Client: The target is a bleomycin resistance protein from Halobacillus, possibly just one domain of it.

Target sequence: MQKVIPTLKISNEEKSQTFYIEGLGFRVDWEHRFEPGYPVFMQISRGEDLLYLTAHEGDCQPGGLVHILVEDVDRFYETLPQEKLEVNPPYEMIEGIRMLSITDPDGNELRFMNMKK

Starting minibinder, 70 residues: GDVKVDLSSKTAAILSFKPTVSLKKIARITDEVIEEYGLEVEASSVDLVPFKAPDGENKKKYRVILFLKN

The predicted pose of the binder on its target:
Amino acid sequence: MQKVIPTLKISNEEKSQTFYIEGLGFRVDWEHRFEPGYPVFMQISRGEDLLYLTAHEGDCQPGGLVHILVEDVDRFYETLPQEKLEVNPPYEMIEGIRMLSITDPDGNELRFMNMKK
Amino acid sequence: GDVKVDLSSKTAAILSFKPTVSLKKIARITDEVIEEYGLEVEASSVDLVPFKAPDGENKKKYRVILFLKN
């Protein structure tokens, strides 16, 4: 399905895994290092949505932005560990468009939204 | 050797090469790995990746991702 895989810059692997895996419900599909102890490059997914997370300075810079469409953003919000993530409730962006915005440990922003129903 | 192969995942095979290996040789070795391990590849990518090693030294490596069919 997805033909574009966004890449986001990370620095602290433990904090990033806590945020994406334990917080947002992604799973780790695979990870790679050129040598043991070297920076990680990893693929994570949630459903059919894939992302790359990279610690390599040469891949990209922090502060990326991605939009992720979900069927029901309010239900998605209810599944989150809201206090631990410090996430605000979804809000109505424009008529019928609900959005939840959250920022990862490196300043990358994820915007979850659903279409009008 | 010229290649390091990571087959720990069922959805991707990752190959890495020194930056001095030619792209022609990378392609040939990648084909040999695909045949040797019987991989069913849907797509592939190659990137020359600059990074900083733990000792602070600037390094670069080729990273080849083979996306495997399920």

Where does the binder sit?

Consultant: Its strands cover an aromatic patch of the target: Trp30, His32 and Phe41 in strands, and Phe34, Tyr38 and His56 in loops, with acidic Glu35 and Asp59 nearby. Every structure and binding outcome here is computed, not measured.

Client: What happens with P50Q, Y62I and R63Y together?

Consultant: Predicted binding is greatly reduced, with no reliable pose. In the parent sequence, Pro50 makes a backbone hydrogen bond with target Gly58, and Tyr62 only grazes target Phe34. Binder Arg63 rests against the target's Phe34 and Phe41 and pairs with its Asp59. Tyrosine cannot supply that charge, but no single mutation can be blamed.

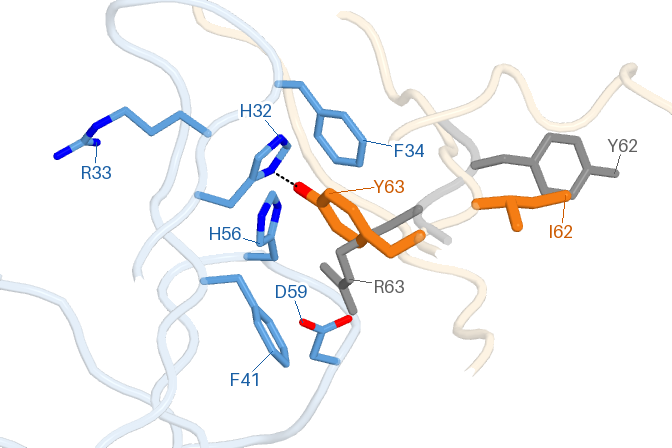
R63Y and Y62I near target Phe34, Phe41 and Asp59, with old side chains gray, new ones orange and target residues blue. These views use one predicted model apiece and draw its polar contacts as dashes; the text follows the consensus of the predictions, so the two can differ.

Client: And A12D, in the binder's second strand?

Consultant: The calculation disfavors it. Binder Ala12 lies against target Trp30, while the aspartate variant has no dependable placement. A charge beside that ring may be hard to accommodate in these surroundings.

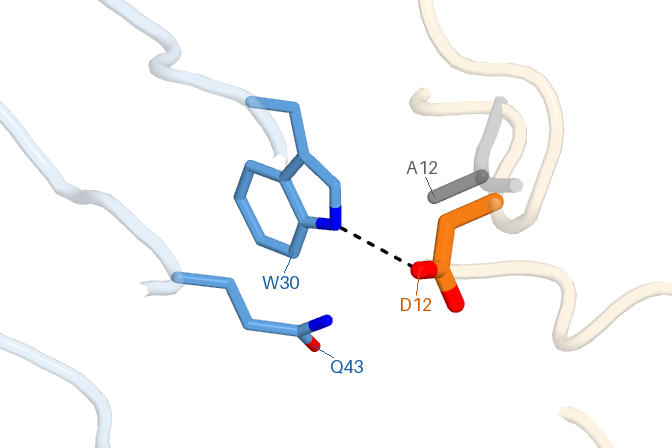
A12D with target Trp30 and Gln43.

Client: What about S16G, V49L and F51Y?

Consultant: This set is predicted to destabilize the complex, leaving the pose uncertain. All three original residues touch target Phe34. Binder Val49 also meets target His56, and binder Phe51 reaches the target's Tyr38, Pro39 and His56. Glycine could loosen the strand, or the larger side chains could crowd the site; the effects cannot be separated.

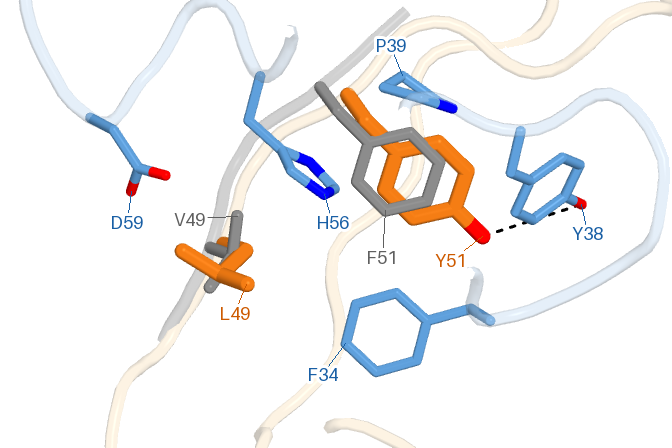
F51Y and V49L among target Phe34, Tyr38, Pro39 and His56.

Client: How does I14Q fare?

Consultant: Predicted binding drops sharply, and no convincing complex emerges. Binder Ile14, in the second strand, packs against target Trp30 and His32. A flexible, polar amide probably covers those rings less well than a branched hydrocarbon.

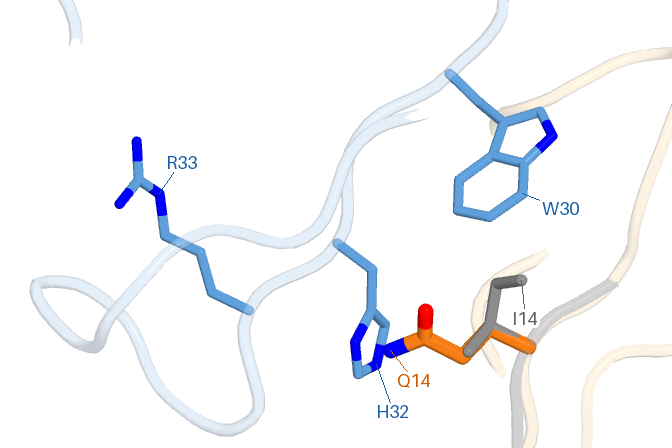
I14Q, overlaid on the parent's pose, with target Trp30, His32 and Arg33.

Client: And the shorter amide, I14N?

Consultant: It is disfavored by the calculation, though less severely, and also lacks a trustworthy pose. Both amides fall short of isoleucine, suggesting that target Trp30 and His32 prefer a nonpolar partner here.

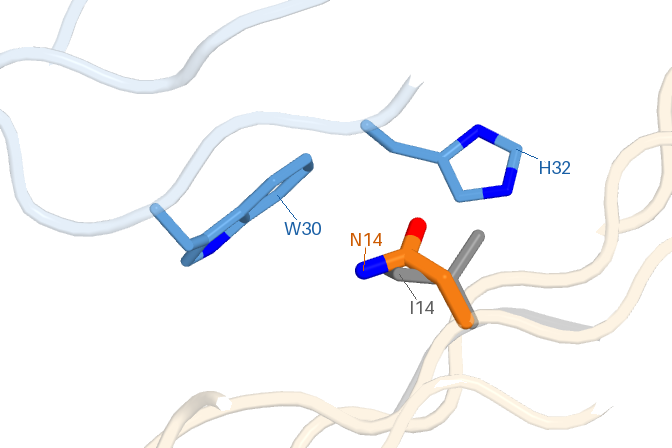
I14N beside target Trp30 and His32.

Client: What does R63H do?

Consultant: It is predicted to destabilize the complex strongly, with the binder's position unresolved. Arginine extends from the fourth strand along target Phe34 and Phe41 and ends in a charge at target Asp59. Histidine is shorter and mostly neutral, so it likely cannot do both jobs.

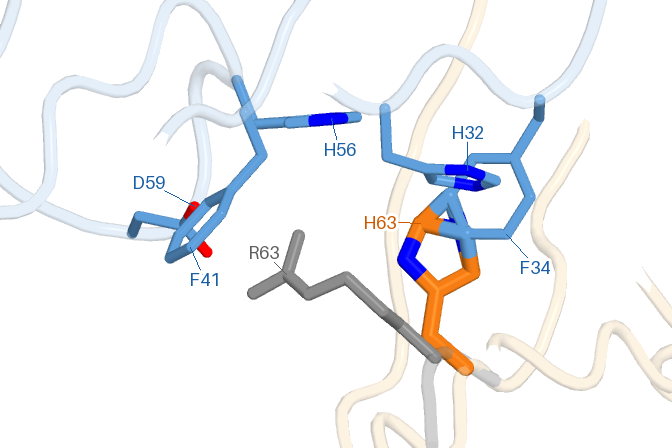
R63H with target Phe34, Phe41 and Asp59.

Client: What about S16I?

Consultant: The calculation heavily disfavors it and settles on no pose. Binder Ser16 sits against target Phe34. Isoleucine might seem a natural partner for that ring, but there may be room only for something small.

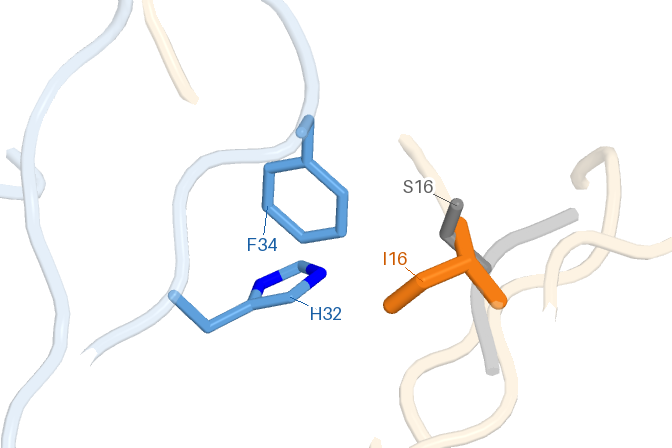
S16I near target His32 and Phe34.

Client: And K52P, in the third strand?

Consultant: Predicted binding is much reduced, without a credible pose. Binder Lys52 merely brushes target Pro39 and Glu57, so its contacts explain little. Proline lacks a backbone NH and may distort the strand that presents binder Phe51.

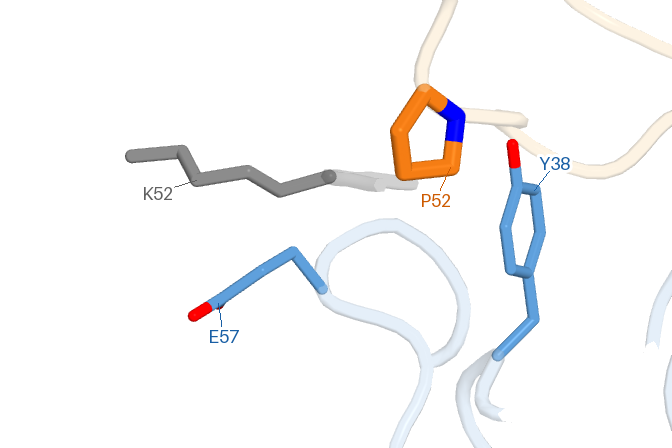
K52P with target Tyr38 and Glu57.

Client: How about K61R, in the fourth strand?

Consultant: It is predicted to stabilize the complex, so this variant becomes the parent sequence. Both lysine and arginine pack against target Phe34. The flat guanidinium group may suit that ring better, although no new contact accounts for the gain.

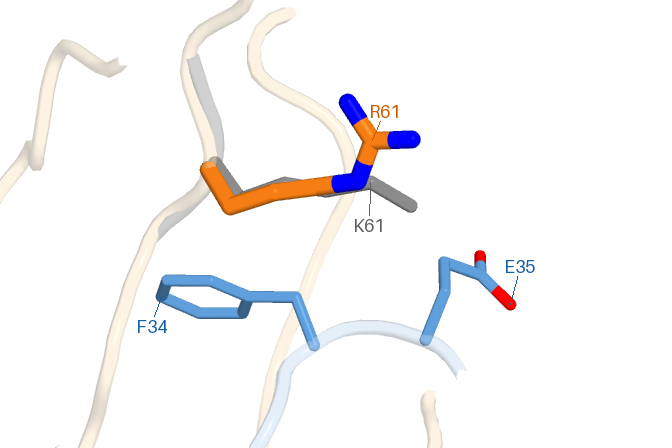
K61R beside target Phe34 and Glu35.

Client: From there, what do R61L, R63K and F67W give?

Consultant: A large reduction in predicted binding, and no secure placement. The parent's two arginines both contact target Phe34, and its Phe67 touches target Ile5. The variant removes both guanidinium groups and enlarges an aromatic ring, any of which could matter.

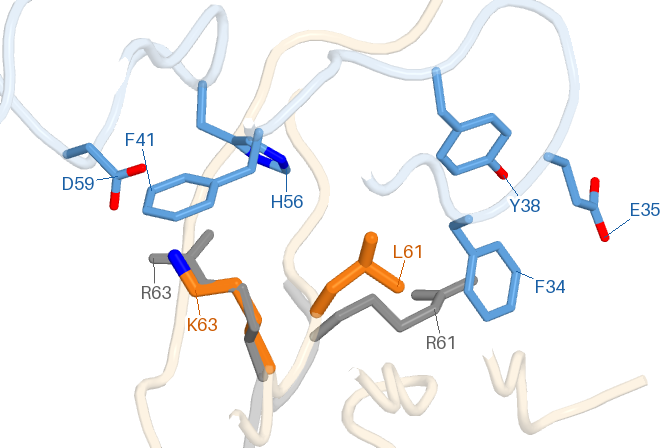
R63K and R61L with target Phe34, Glu35, Phe41 and Asp59.

Client: What about F51Q alone?

Consultant: This mutation is strongly disfavored by the calculation, and the pose becomes unreliable. Binder Phe51 nestles among target Phe34, Tyr38, Pro39 and His56. Glutamine presumably cannot replace its broad nonpolar surface in that cluster of rings.

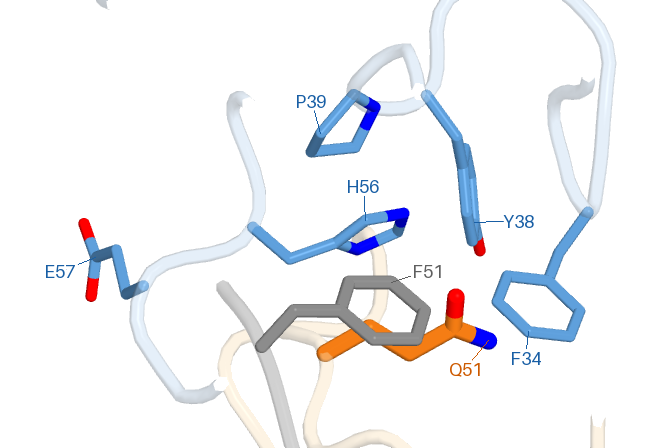
F51Q among target Phe34, Tyr38, Pro39 and His56.

Client: And its neighbor, with P50L?

Consultant: Predicted binding is improved, and Leu50 joins the parent sequence. The backbone hydrogen bond to target Gly58 persists, while proline's packing there disappears, as does the salt bridge from binder Arg63 to target Asp59. Those losses do not explain a gain; perhaps the strand is more relaxed without proline.

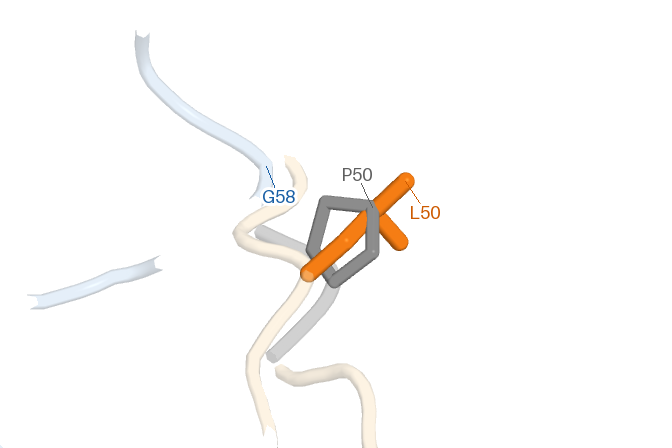
P50L next to target Gly58.

Client: What if that becomes L50K?

Consultant: Predicted binding is essentially unchanged, so the parent keeps leucine. Lysine makes the same backbone bond to target Gly58, and binder Arg63 regains its salt bridge. This position seems to work mainly through its backbone.

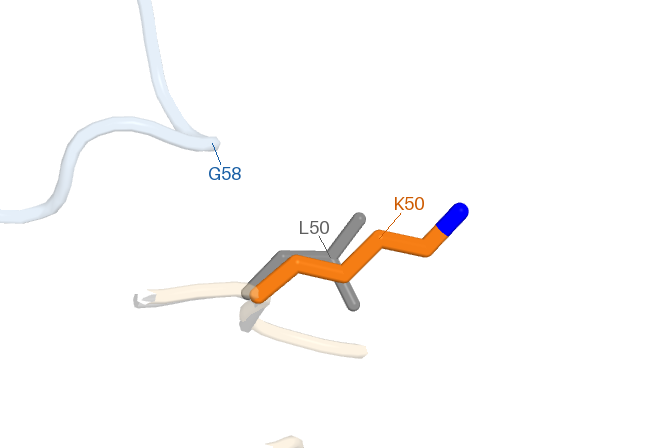
L50K next to target Gly58.

Client: How do K25E, V49P and A53T fare together?

Consultant: They are predicted to destabilize the complex substantially. Binder position 25, in a helix, has no lasting target contact either way. Binder Pro49 still touches target Phe34 and His56, and binder Thr53 still touches target Tyr38, though binder Lys59 loses its contact with that tyrosine. Proline may strain the third strand, but its role is not isolated.

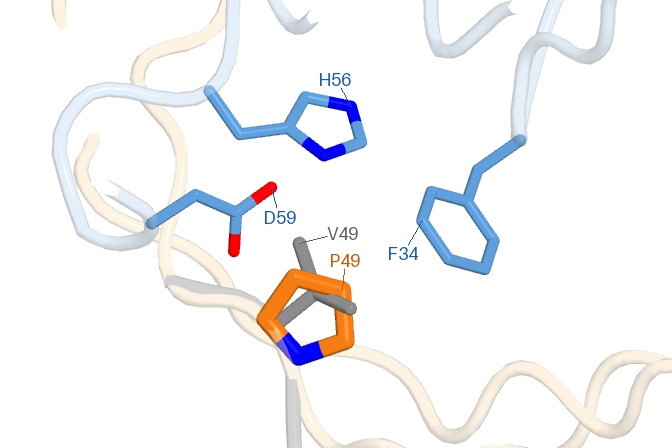
V49P with target Phe34, His56 and Asp59.

Client: What about R63Q?

Consultant: The calculation disfavors it. Glutamine keeps the contact with target Phe34 and adds a hydrogen bond to target His32, but no longer reaches target Phe41. This parent already lacks the salt bridge at that position, so arginine's reach and packing probably matter in their own right.

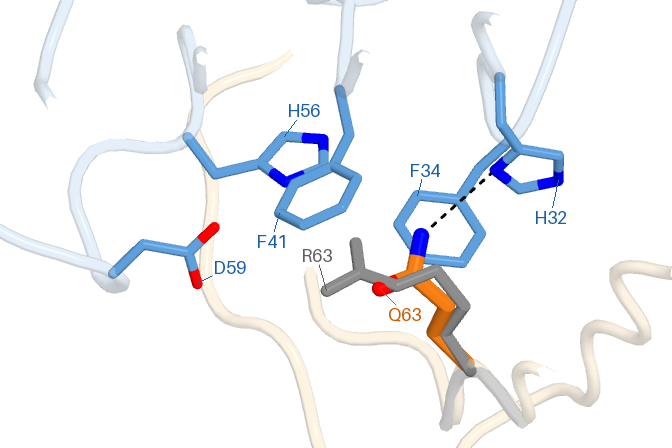
R63Q with target His32, Phe34 and Phe41.

Client: And S8V, A12D and L50K together?

Consultant: Predicted binding is improved, and all three are carried forward. Binder Ser8 has no stable contact, whereas Val8 packs on target Trp30 and His32. Binder Asp12 touches Trp30 as alanine does and adds a hydrogen bond to it, while binder Lys50 keeps the backbone bond to target Gly58.

The binder's first strand also changes partners. Its Asp6 now packs against and hydrogen-bonds to target His32, and its Lys4 gains a bond to the backbone of target Arg33 while losing a salt bridge to target Glu35. Binder Ser9 lets go of target Trp30, and binder Lys52 of target Glu57.

Alone, A12D is disfavored in an earlier parent and L50K is neutral. That makes Val8 a plausible contributor, but it is never tested by itself.

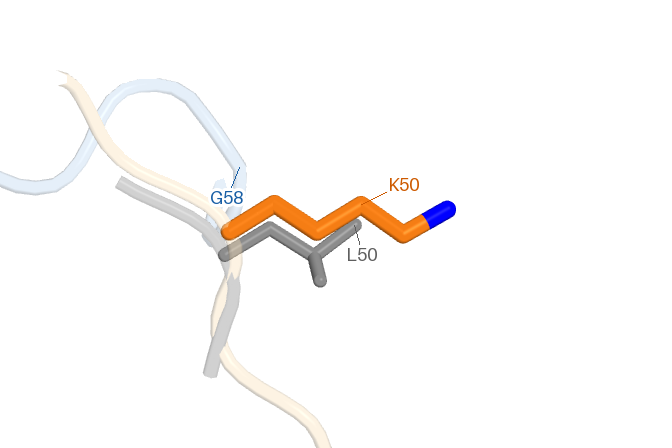
L50K beside target Gly58.

Client: Which design is best overall?

Consultant: That last variant, combining S8V, A12D, P50K and K61R. Its predicted binding is greatly improved over the start, and its modelled interface is confident.

Final sequence: GDVKVDLVSKTDAILSFKPTVSLKKIARITDEVIEEYGLEVEASSVDLVKFKAPDGENKKRYRVILFLKN

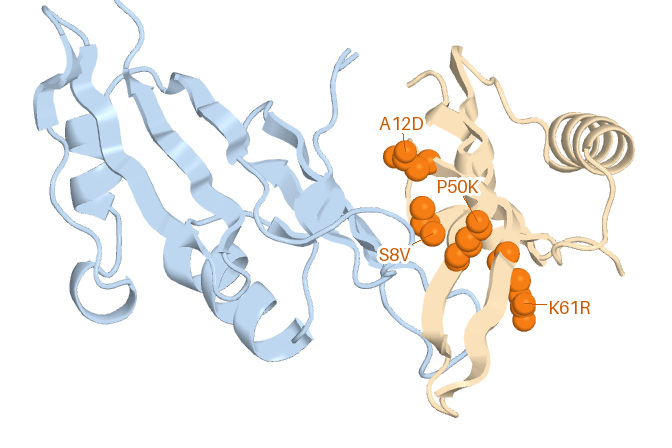
The final complex, with the target pale blue, the binder pale orange and side chains that differ from the start as orange spheres.

Client: So what does this target want from a binder?

Consultant: The predictions favor close packing over its aromatic patch. On the binder, that means nonpolar Ile14, and possibly Val8, against target Trp30 and His32; a small serine at 16 against target Phe34; and Phe51 among target Phe34, Tyr38, Pro39 and His56. Arginine is preferred at binder positions 61 and 63, where both contact target Phe34 and, in the final model, pair with target Glu35 and Asp59 respectively. Binder position 50 accepts leucine or lysine, each keeping the backbone bond to target Gly58.

The calculations argue against amides at binder positions 14 and 51, isoleucine's bulk at 16, shorter replacements for Arg63, and proline at 52 or possibly elsewhere in that strand. Aspartate at 12 appears only in a favored design with other changes alongside it, so it should not be assumed to help by itself.